# Side-chain swaps in a minibinder against a ParE-like toxin

The surface that the binder covered on its target, a ParE-like toxin domain-containing protein from Nitrospirillum amazonense, had two parts. One was a helical face, where aromatic rings lay among lysines and arginines. The other was a set of strands bearing a patch of hydrophobic side chains.

Target sequence: MQSRATKGFWRLYRQLPRNIRKSAKRAYVMWKMDPQYAALHFKRLNTKEPMYSIRVGLHYRALGLFEGDTIYWFWIGTHADYDTLIR

Starting minibinder, 72 residues: MSEFLKKILENGNNASDVETLIEMEAMELMTEEEEEKFSKMNDEEQRKFMYEIFEREKKKNPGLMDEDLKLQ

Computed backbone of the complex, before any changes:
């Protein structure tokens, strides 16, 4: 599975606190090695679009959209914002 | 392709896996002074700055990210 990060994702990432950026990098590296690693909680969301979520530390999530052979990471933020976004 | 996906993809260049890892590593390697300067840059300046930091640190540590880059 290939991946890319959108410009919008990078803008959100750069605004994160430093400790959360470290957690996001760790999650990304682990996801590339083993997407099924249990602590990542990589899962398909119940949305019309083929959207996937991943945990970033305890309180953050990242969202990707699957198209072709590639997941496009397009969003990262708090789990509270995530709940509002996917409702 | 959904309208939602089209909107997401319209927002600019997409980084490859290798570029993503390099940029993340550069962000970890910045000093606090460099992060302050970085925060005032536009997107193109920020990307260039991240690669400059990575290249500087790669020269100091030629093994920097070798294991991470093998995952690609």

The binder's first helix lay on the target's Met51, Leu65, Tyr72 and Phe74, and the following loop paired its backbone with target Ala5. The second helix crossed target Trp10, Tyr13 and Tyr28, while acidic residues in the next helices met target arginines.

Every structure and outcome here was computed, and none came from a binding measurement. Each variant was compared with the parent sequence, meaning the best design up to that point.

## M50W + Q72D

The swaps M50W + Q72D were predicted to weaken binding. Binder Met50, in the fourth helix, had only grazed target Arg14, and the terminal Gln72 had no steady partner. The variant could not be placed reliably on the target, and such sparse contacts did not explain why.

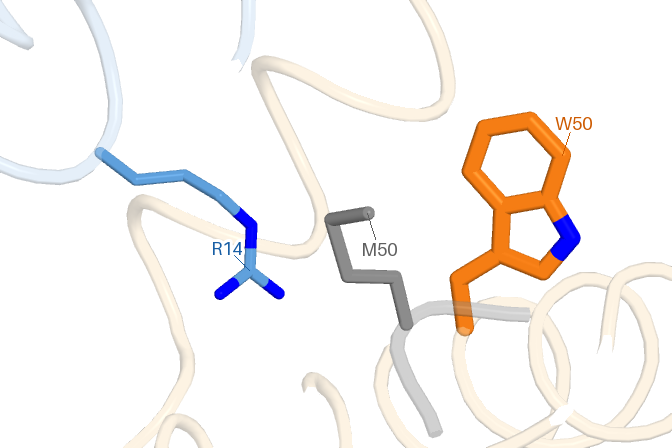
M50W near target Arg14, with the old side chain in gray, the new one in orange and the target in blue. Each close-up shows one of several predicted models, with close polar atoms joined by dashes; the description keeps to bonds found in a majority of the models.

## F4L + E25F

Predicted binding was about the same with F4L + E25F, and the parent sequence stayed. Binder Phe4 had rested against target Glu49, Met51, Leu65 and Phe74, whereas the smaller leucine just reached Met51. In the second helix, Phe25 lay against target Lys25 in place of a salt bridge. A new hydrogen bond from binder Ser2 to target Glu49 may have offset some losses.

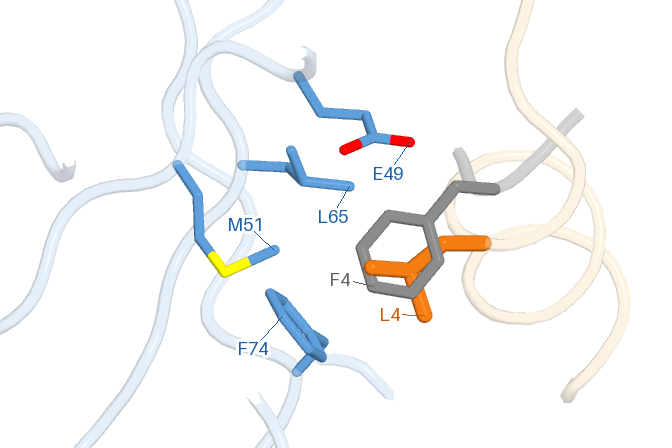
F4L beside target Glu49, Met51, Leu65 and Phe74.

## L9S + E35L + F38W

Together, L9S + E35L + F38W were predicted to weaken binding. Binder Leu9 had touched target Tyr72, while in the third helix Glu35 had paired with target Arg18 and Arg21, and Phe38 had leaned on target Arg14. No dependable model of the complex emerged. Lost charge pairing was one possible cause, inseparable from the other changes.

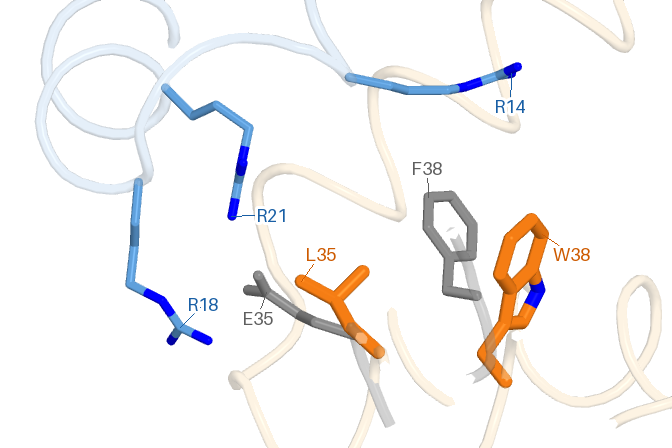
E35L and F38W laid onto the parent's pose, with target Arg14, Arg18 and Arg21.

## N14S + E25D

The variant N14S + E25D was predicted to strengthen binding and became the parent sequence. In the binder's loop, Asn14 had rested on target Arg4, Thr6 and Tyr72. Serine concentrated on Arg4, adding hydrogen bonds that included one through the backbone. Binder Asp25 kept the salt bridge to target Lys25, so the loop seemed the likelier source of the gain, although neither swap was tested alone.

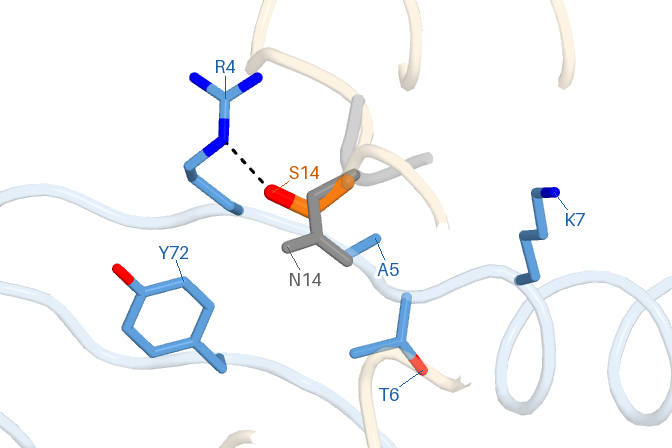
N14S among target Arg4, Ala5, Thr6, Lys7 and Tyr72.

## F4L + D17P

F4L + D17P left predicted binding essentially unchanged and was not kept. Binder Leu4 reached target Glu49 and Leu65 but no longer covered Met51 or Phe74. At the start of the second helix, Pro17 sat against target Ser3 and Lys32, giving up the aspartate's hydrogen bonds to Ser3 and Tyr28 and its salt bridge to Lys32. Those polar links appeared replaceable.

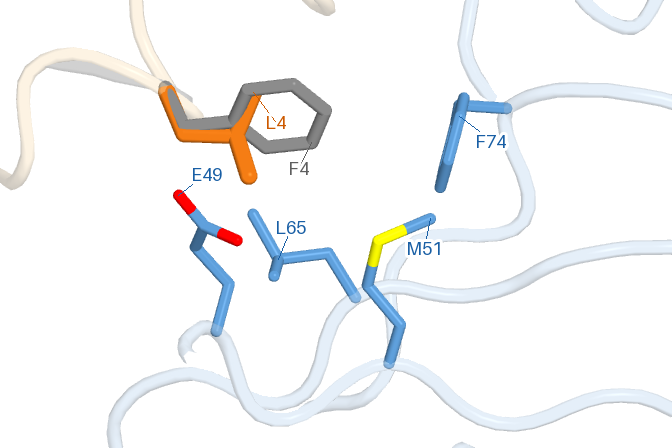
F4L with target Glu49, Met51, Leu65 and Phe74.

## S16K + M24L

S16K + M24L was predicted to weaken binding greatly, and the variant found no convincing placement. Binder Met24 had nestled among target Trp10, Tyr13, Lys25 and Tyr28, where a branched leucine may fit less well than a flexible methionine. Position 16 had only skimmed target Arg4, but a lysine there could have added charge repulsion.

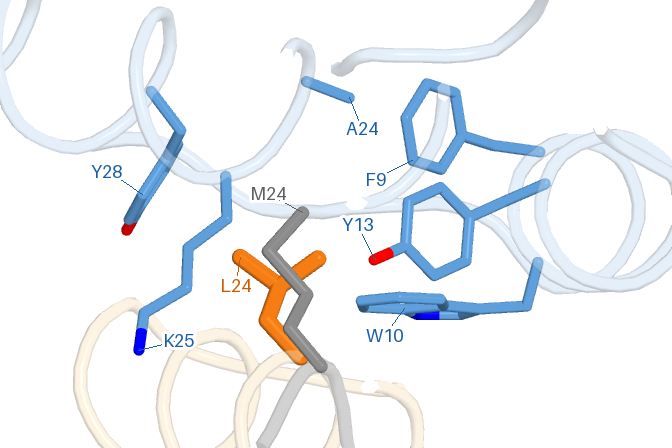
M24L among target Phe9, Trp10, Tyr13, Ala24, Lys25 and Tyr28.

## D17P + F38Q + R47E

Stronger binding was predicted for D17P + F38Q + R47E, and all three swaps were carried forward. Binder Pro17 exchanged polar bonds for faint contact with target Ser3, Tyr28 and Lys32. Gln38 touched target Arg14 more lightly than phenylalanine had, and Glu47 just reached it. These contacts did not explain the gain, though turning an arginine into an acid may have suited this positively charged face.

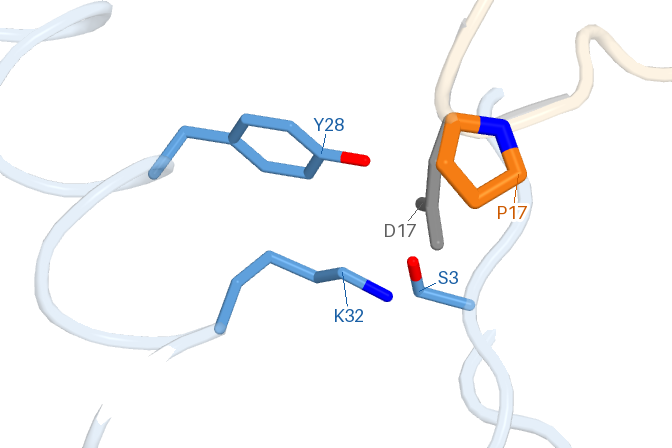
D17P beside target Ser3, Tyr28 and Lys32.

## G12A + A15Q

The loop swaps G12A + A15Q were predicted to weaken binding sharply. Binder Gln15 kept the backbone pairing with target Ala5 and added a hydrogen bond to Trp10, while position 12 shifted its faint contact from target Lys7 to Thr6. Farther away, binder Ser2 lost its hydrogen bonds to target Glu67, and Phe4 left target Leu65. Larger loop residues may have displaced the first helix.

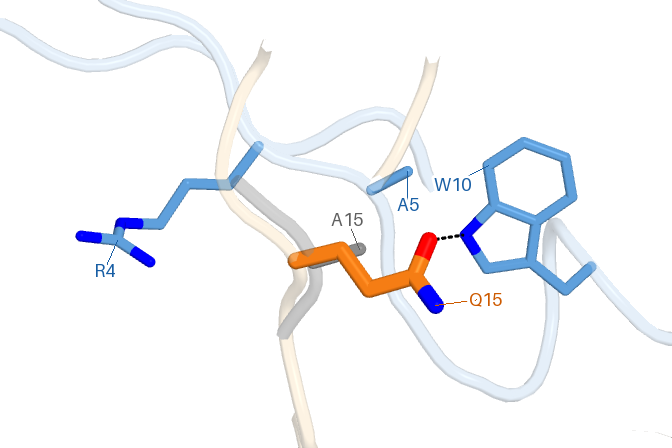
A15Q with target Arg4, Ala5 and Trp10.

## I8M + E35L

With I8M + E35L, binding was predicted to weaken greatly. Binder Ile8, in the first helix, had fitted against target Thr6, Leu65 and Phe74, and methionine retained only Phe74. Binder Leu35 stayed near target Arg18 and Arg21 but could form no salt bridges. Both a hydrophobic fit and a charge pairing suffered, and either could have been responsible.

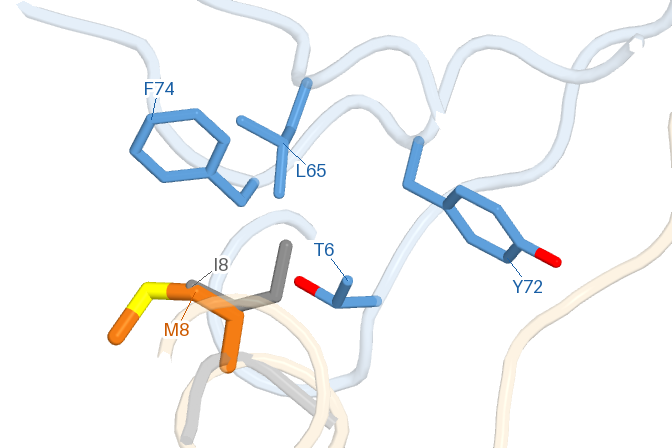
I8M among target Thr6, Leu65, Tyr72 and Phe74.

## I8D + P17H

Much weaker binding was predicted for I8D + P17H, which gave no trustworthy bound arrangement. Binder Asp8 put a charge where isoleucine had met target Leu65 and Phe74, and burying a carboxylate among nonpolar groups is generally costly. Binder Pro17 had made only light contacts, but its replacement could also have mattered.

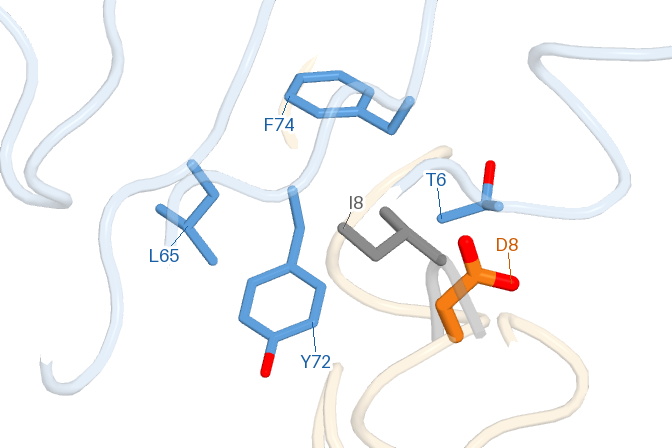
I8D with target Thr6, Leu65, Tyr72 and Phe74.

## G12F + E35Q

The pair G12F + E35Q was predicted to weaken binding severely, leaving the binder's position uncertain. Binder Gly12 had scarcely met target Lys7, but glycine permits loop shapes that phenylalanine resists. Binder Gln35 preserved the size of glutamate without the charge that had paired with target Arg18 and Arg21. Either change could have contributed.

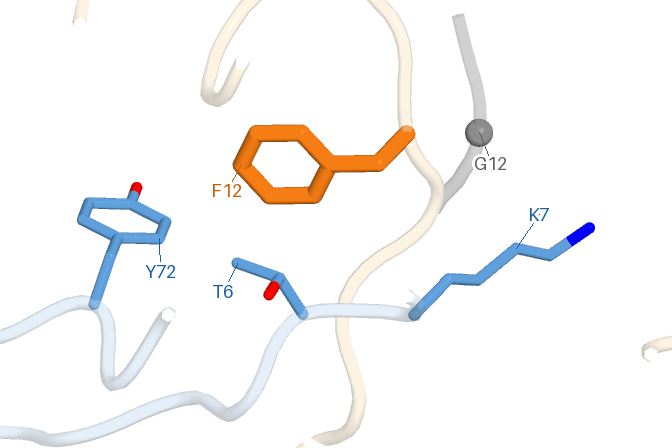
G12F near target Thr6, Lys7 and Tyr72.

## L9Y + D25S

L9Y + D25S was predicted to weaken binding. Binder Tyr9 lay on target Tyr72 more fully than leucine had and hydrogen-bonded to Glu67, but binder Ser2 lost its own bonds to that glutamate. At binder position 25, a neutral hydrogen bond replaced the salt bridge to target Lys25. The new contacts apparently did not repay those lost.

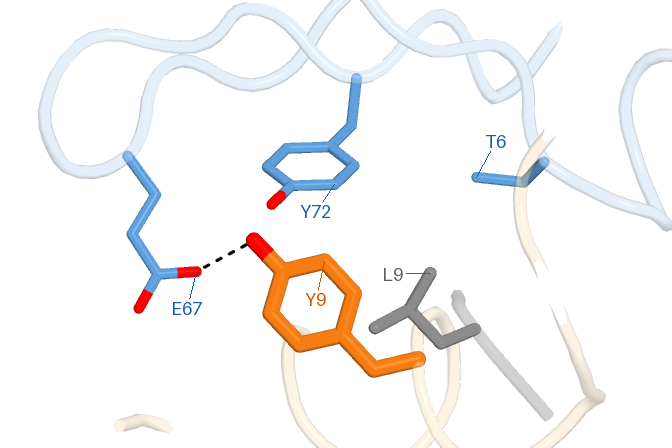
L9Y beside target Thr6, Glu67 and Tyr72.

## S16D + D25E

Binding was predicted to strengthen with S16D + D25E, which became the parent sequence. Binder Glu25 restored the starting residue and still paired with target Lys25. Asp16 only brushed target Ser3 and Arg4, though its charge may have complemented the arginine. Packing also grew elsewhere, as binder Leu9, Met24 and Met27 gained target Tyr72, Phe9 and Trp10, respectively.

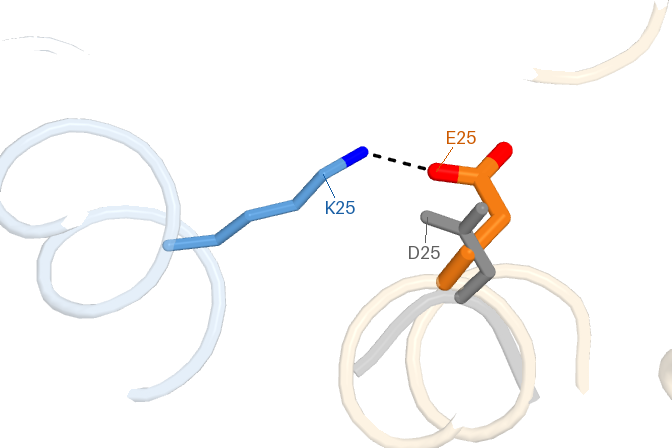
D25E opposite target Lys25.

## I8V + E28Q

I8V + E28Q was predicted to weaken binding greatly, and the binder settled in a different pose. Its shorter Val8 held target Phe74 but lost Thr6 and Leu65. Binder Glu28, in the second helix, had engaged target Arg18, Lys22 and Lys25, the last through a salt bridge; glutamine lay against Tyr28 and Val29 instead. One or both original residues probably helped to set the binder's position.

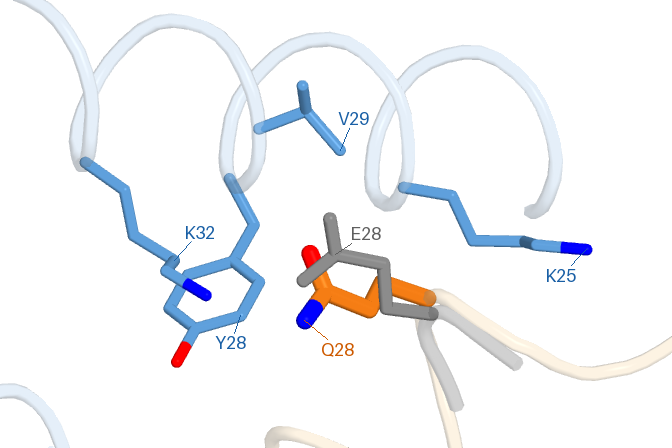
E28Q, with the old binder laid onto the new pose, near target Lys25, Tyr28, Val29 and Lys32.

## L5M + E10S

The prediction for L5M + E10S was weaker binding. Binder Met5 kept target Leu65 and Glu67 but exchanged Tyr72 for Glu49 and Pro50, and binder Ser2 lost its hydrogen bonds to Glu67. In the loop, Ser10 offered nothing in place of the salt bridge to target Arg11. The lost polar links may have outweighed the new packing.

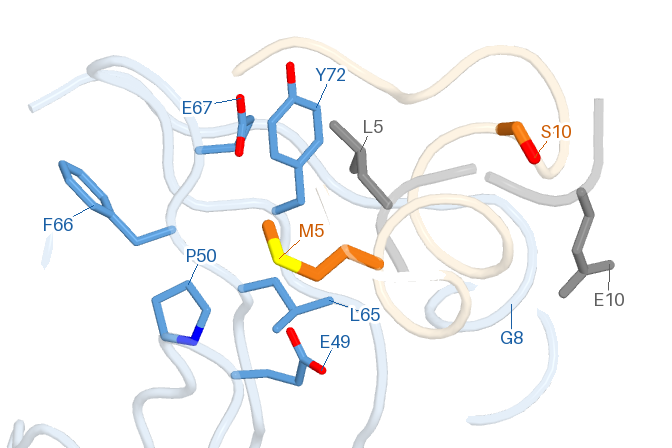
L5M and E10S with nearby target residues, including Glu49, Pro50, Leu65, Glu67 and Tyr72.

## P17Q + M24W

The variant P17Q + M24W was predicted to weaken binding severely and could not be positioned with confidence. Binder Met24 had been surrounded by target Phe9, Trp10, Tyr13, Lys25 and Tyr28, a site probably too confined for a rigid indole. Replacing binder Pro17, which had rested on target Lys32, may have added to the cost.

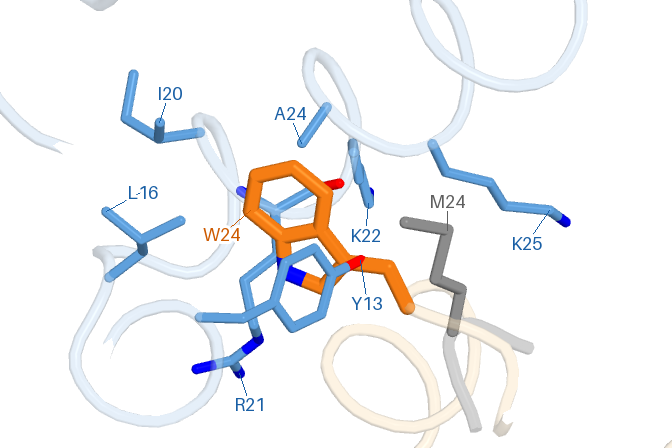
M24W laid onto the parent's pose, near target residues including Tyr13, Arg21, Ala24 and Lys25.

## A15S + D16W

Combining A15S + D16W was predicted to weaken binding. Binder Ser15 preserved the backbone pairing with target Ala5 and gained a hydrogen bond to Trp10. Trp16 lay against target Arg4 but removed the negative charge beside it, and binder Met27 lost contact with target Trp10. Those losses may have mattered more than the additions.

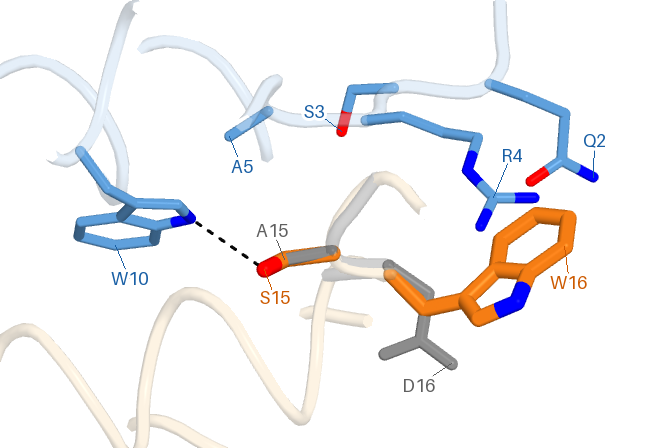
A15S and D16W with target Gln2, Ser3, Arg4, Ala5 and Trp10.

## E23V + M24L + E35R

Far weaker binding was predicted for E23V + M24L + E35R, with no reliable complex. Binder Glu23 had touched target Trp10 and paired with Arg14. The variant removed that charge, altered the methionine in the aromatic site, and put an arginine where binder Glu35 had faced target Arg18 and Arg21. Each swap was a plausible liability.

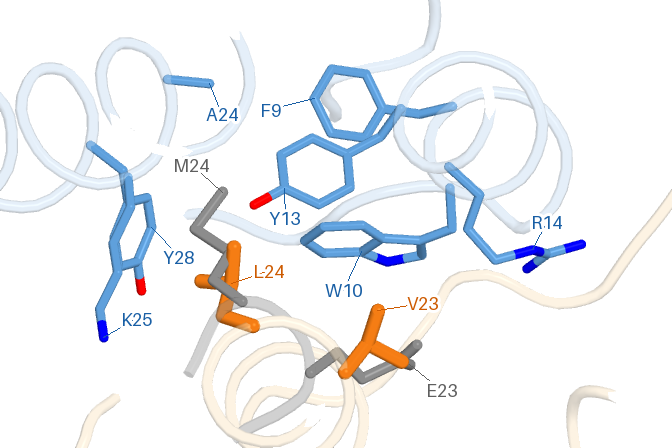
M24L and E23V among target residues including Trp10, Tyr13, Arg14 and Tyr28.

## A15S + D68E

A15S + D68E was predicted to strengthen binding, and both swaps were kept. Binder Ser15 again added a hydrogen bond to target Trp10 while holding Ala5. In the fifth helix, the longer Glu68 settled against target Val29, which aspartate had hardly reached. The contrast with A15S + D16W suggested that tryptophan had been the burden there, but did not show that serine alone helped.

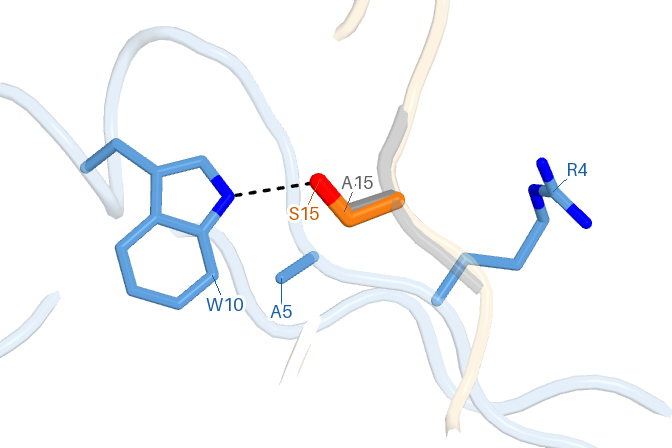
A15S beside target Arg4, Ala5 and Trp10.

## The resulting design

The best design overall had this sequence: MSEFLKKILENGNSSDPVETLIEMEAMELMTEEEEEKQSKMNDEEQEKFMYEIFEREKKKNPGLMDEELKLQ

It carried N14S + A15S + S16D + D17P + F38Q + R47E + D68E, with position 25 back at glutamate. Its interface was modelled confidently, and it was predicted to bind far more strongly than the starting design.

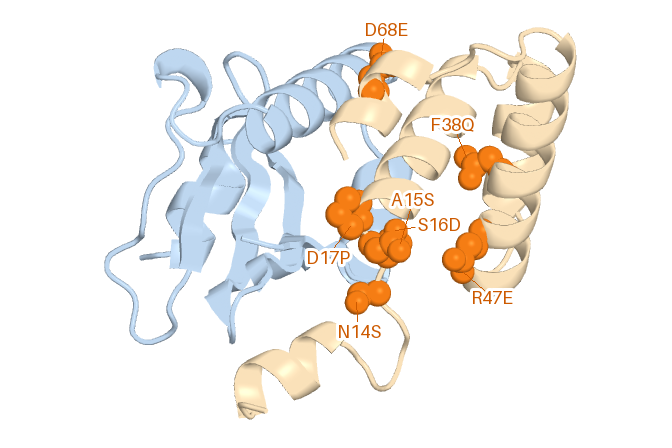
The final complex, with the target in pale blue, the binder in pale orange and side chains that differ from the start as orange spheres.

## What this target wanted from a binder

The predictions favored two hydrophobic anchors, although swaps always came in groups and single-residue preferences remained inferences. Binder Ile8, supported by Phe4, Leu5 and Leu9, covered the strand patch around target Leu65 and Phe74. Binder Met24, flanked by Thr20, Leu21 and Met27, occupied the aromatic site around target Trp10, Tyr13 and Tyr28. Every variant that altered Ile8 or Met24 was predicted to bind far more weakly, whereas leucine was tolerated at position 4.

Around these anchors, the predictions favored acids facing the target's basic residues: binder Glu10 at target Arg11, Glu25 and Glu28 at Lys25, Glu35 at Arg21, and Asp43 at Arg11 and Arg14. Position 25 accepted either acid. Along target Arg4 and Ala5, the preferred binder loop had small polar residues, Ser14, Ser15 and Asp16, preceded by Gly12 and followed by Pro17.

The changes to avoid, by these predictions, were reshaping either anchor, removing the binder's negative charge at position 35, and putting bulky side chains in the loop. An added hydrogen bond was no guarantee of a predicted gain, particularly when established contacts were lost elsewhere.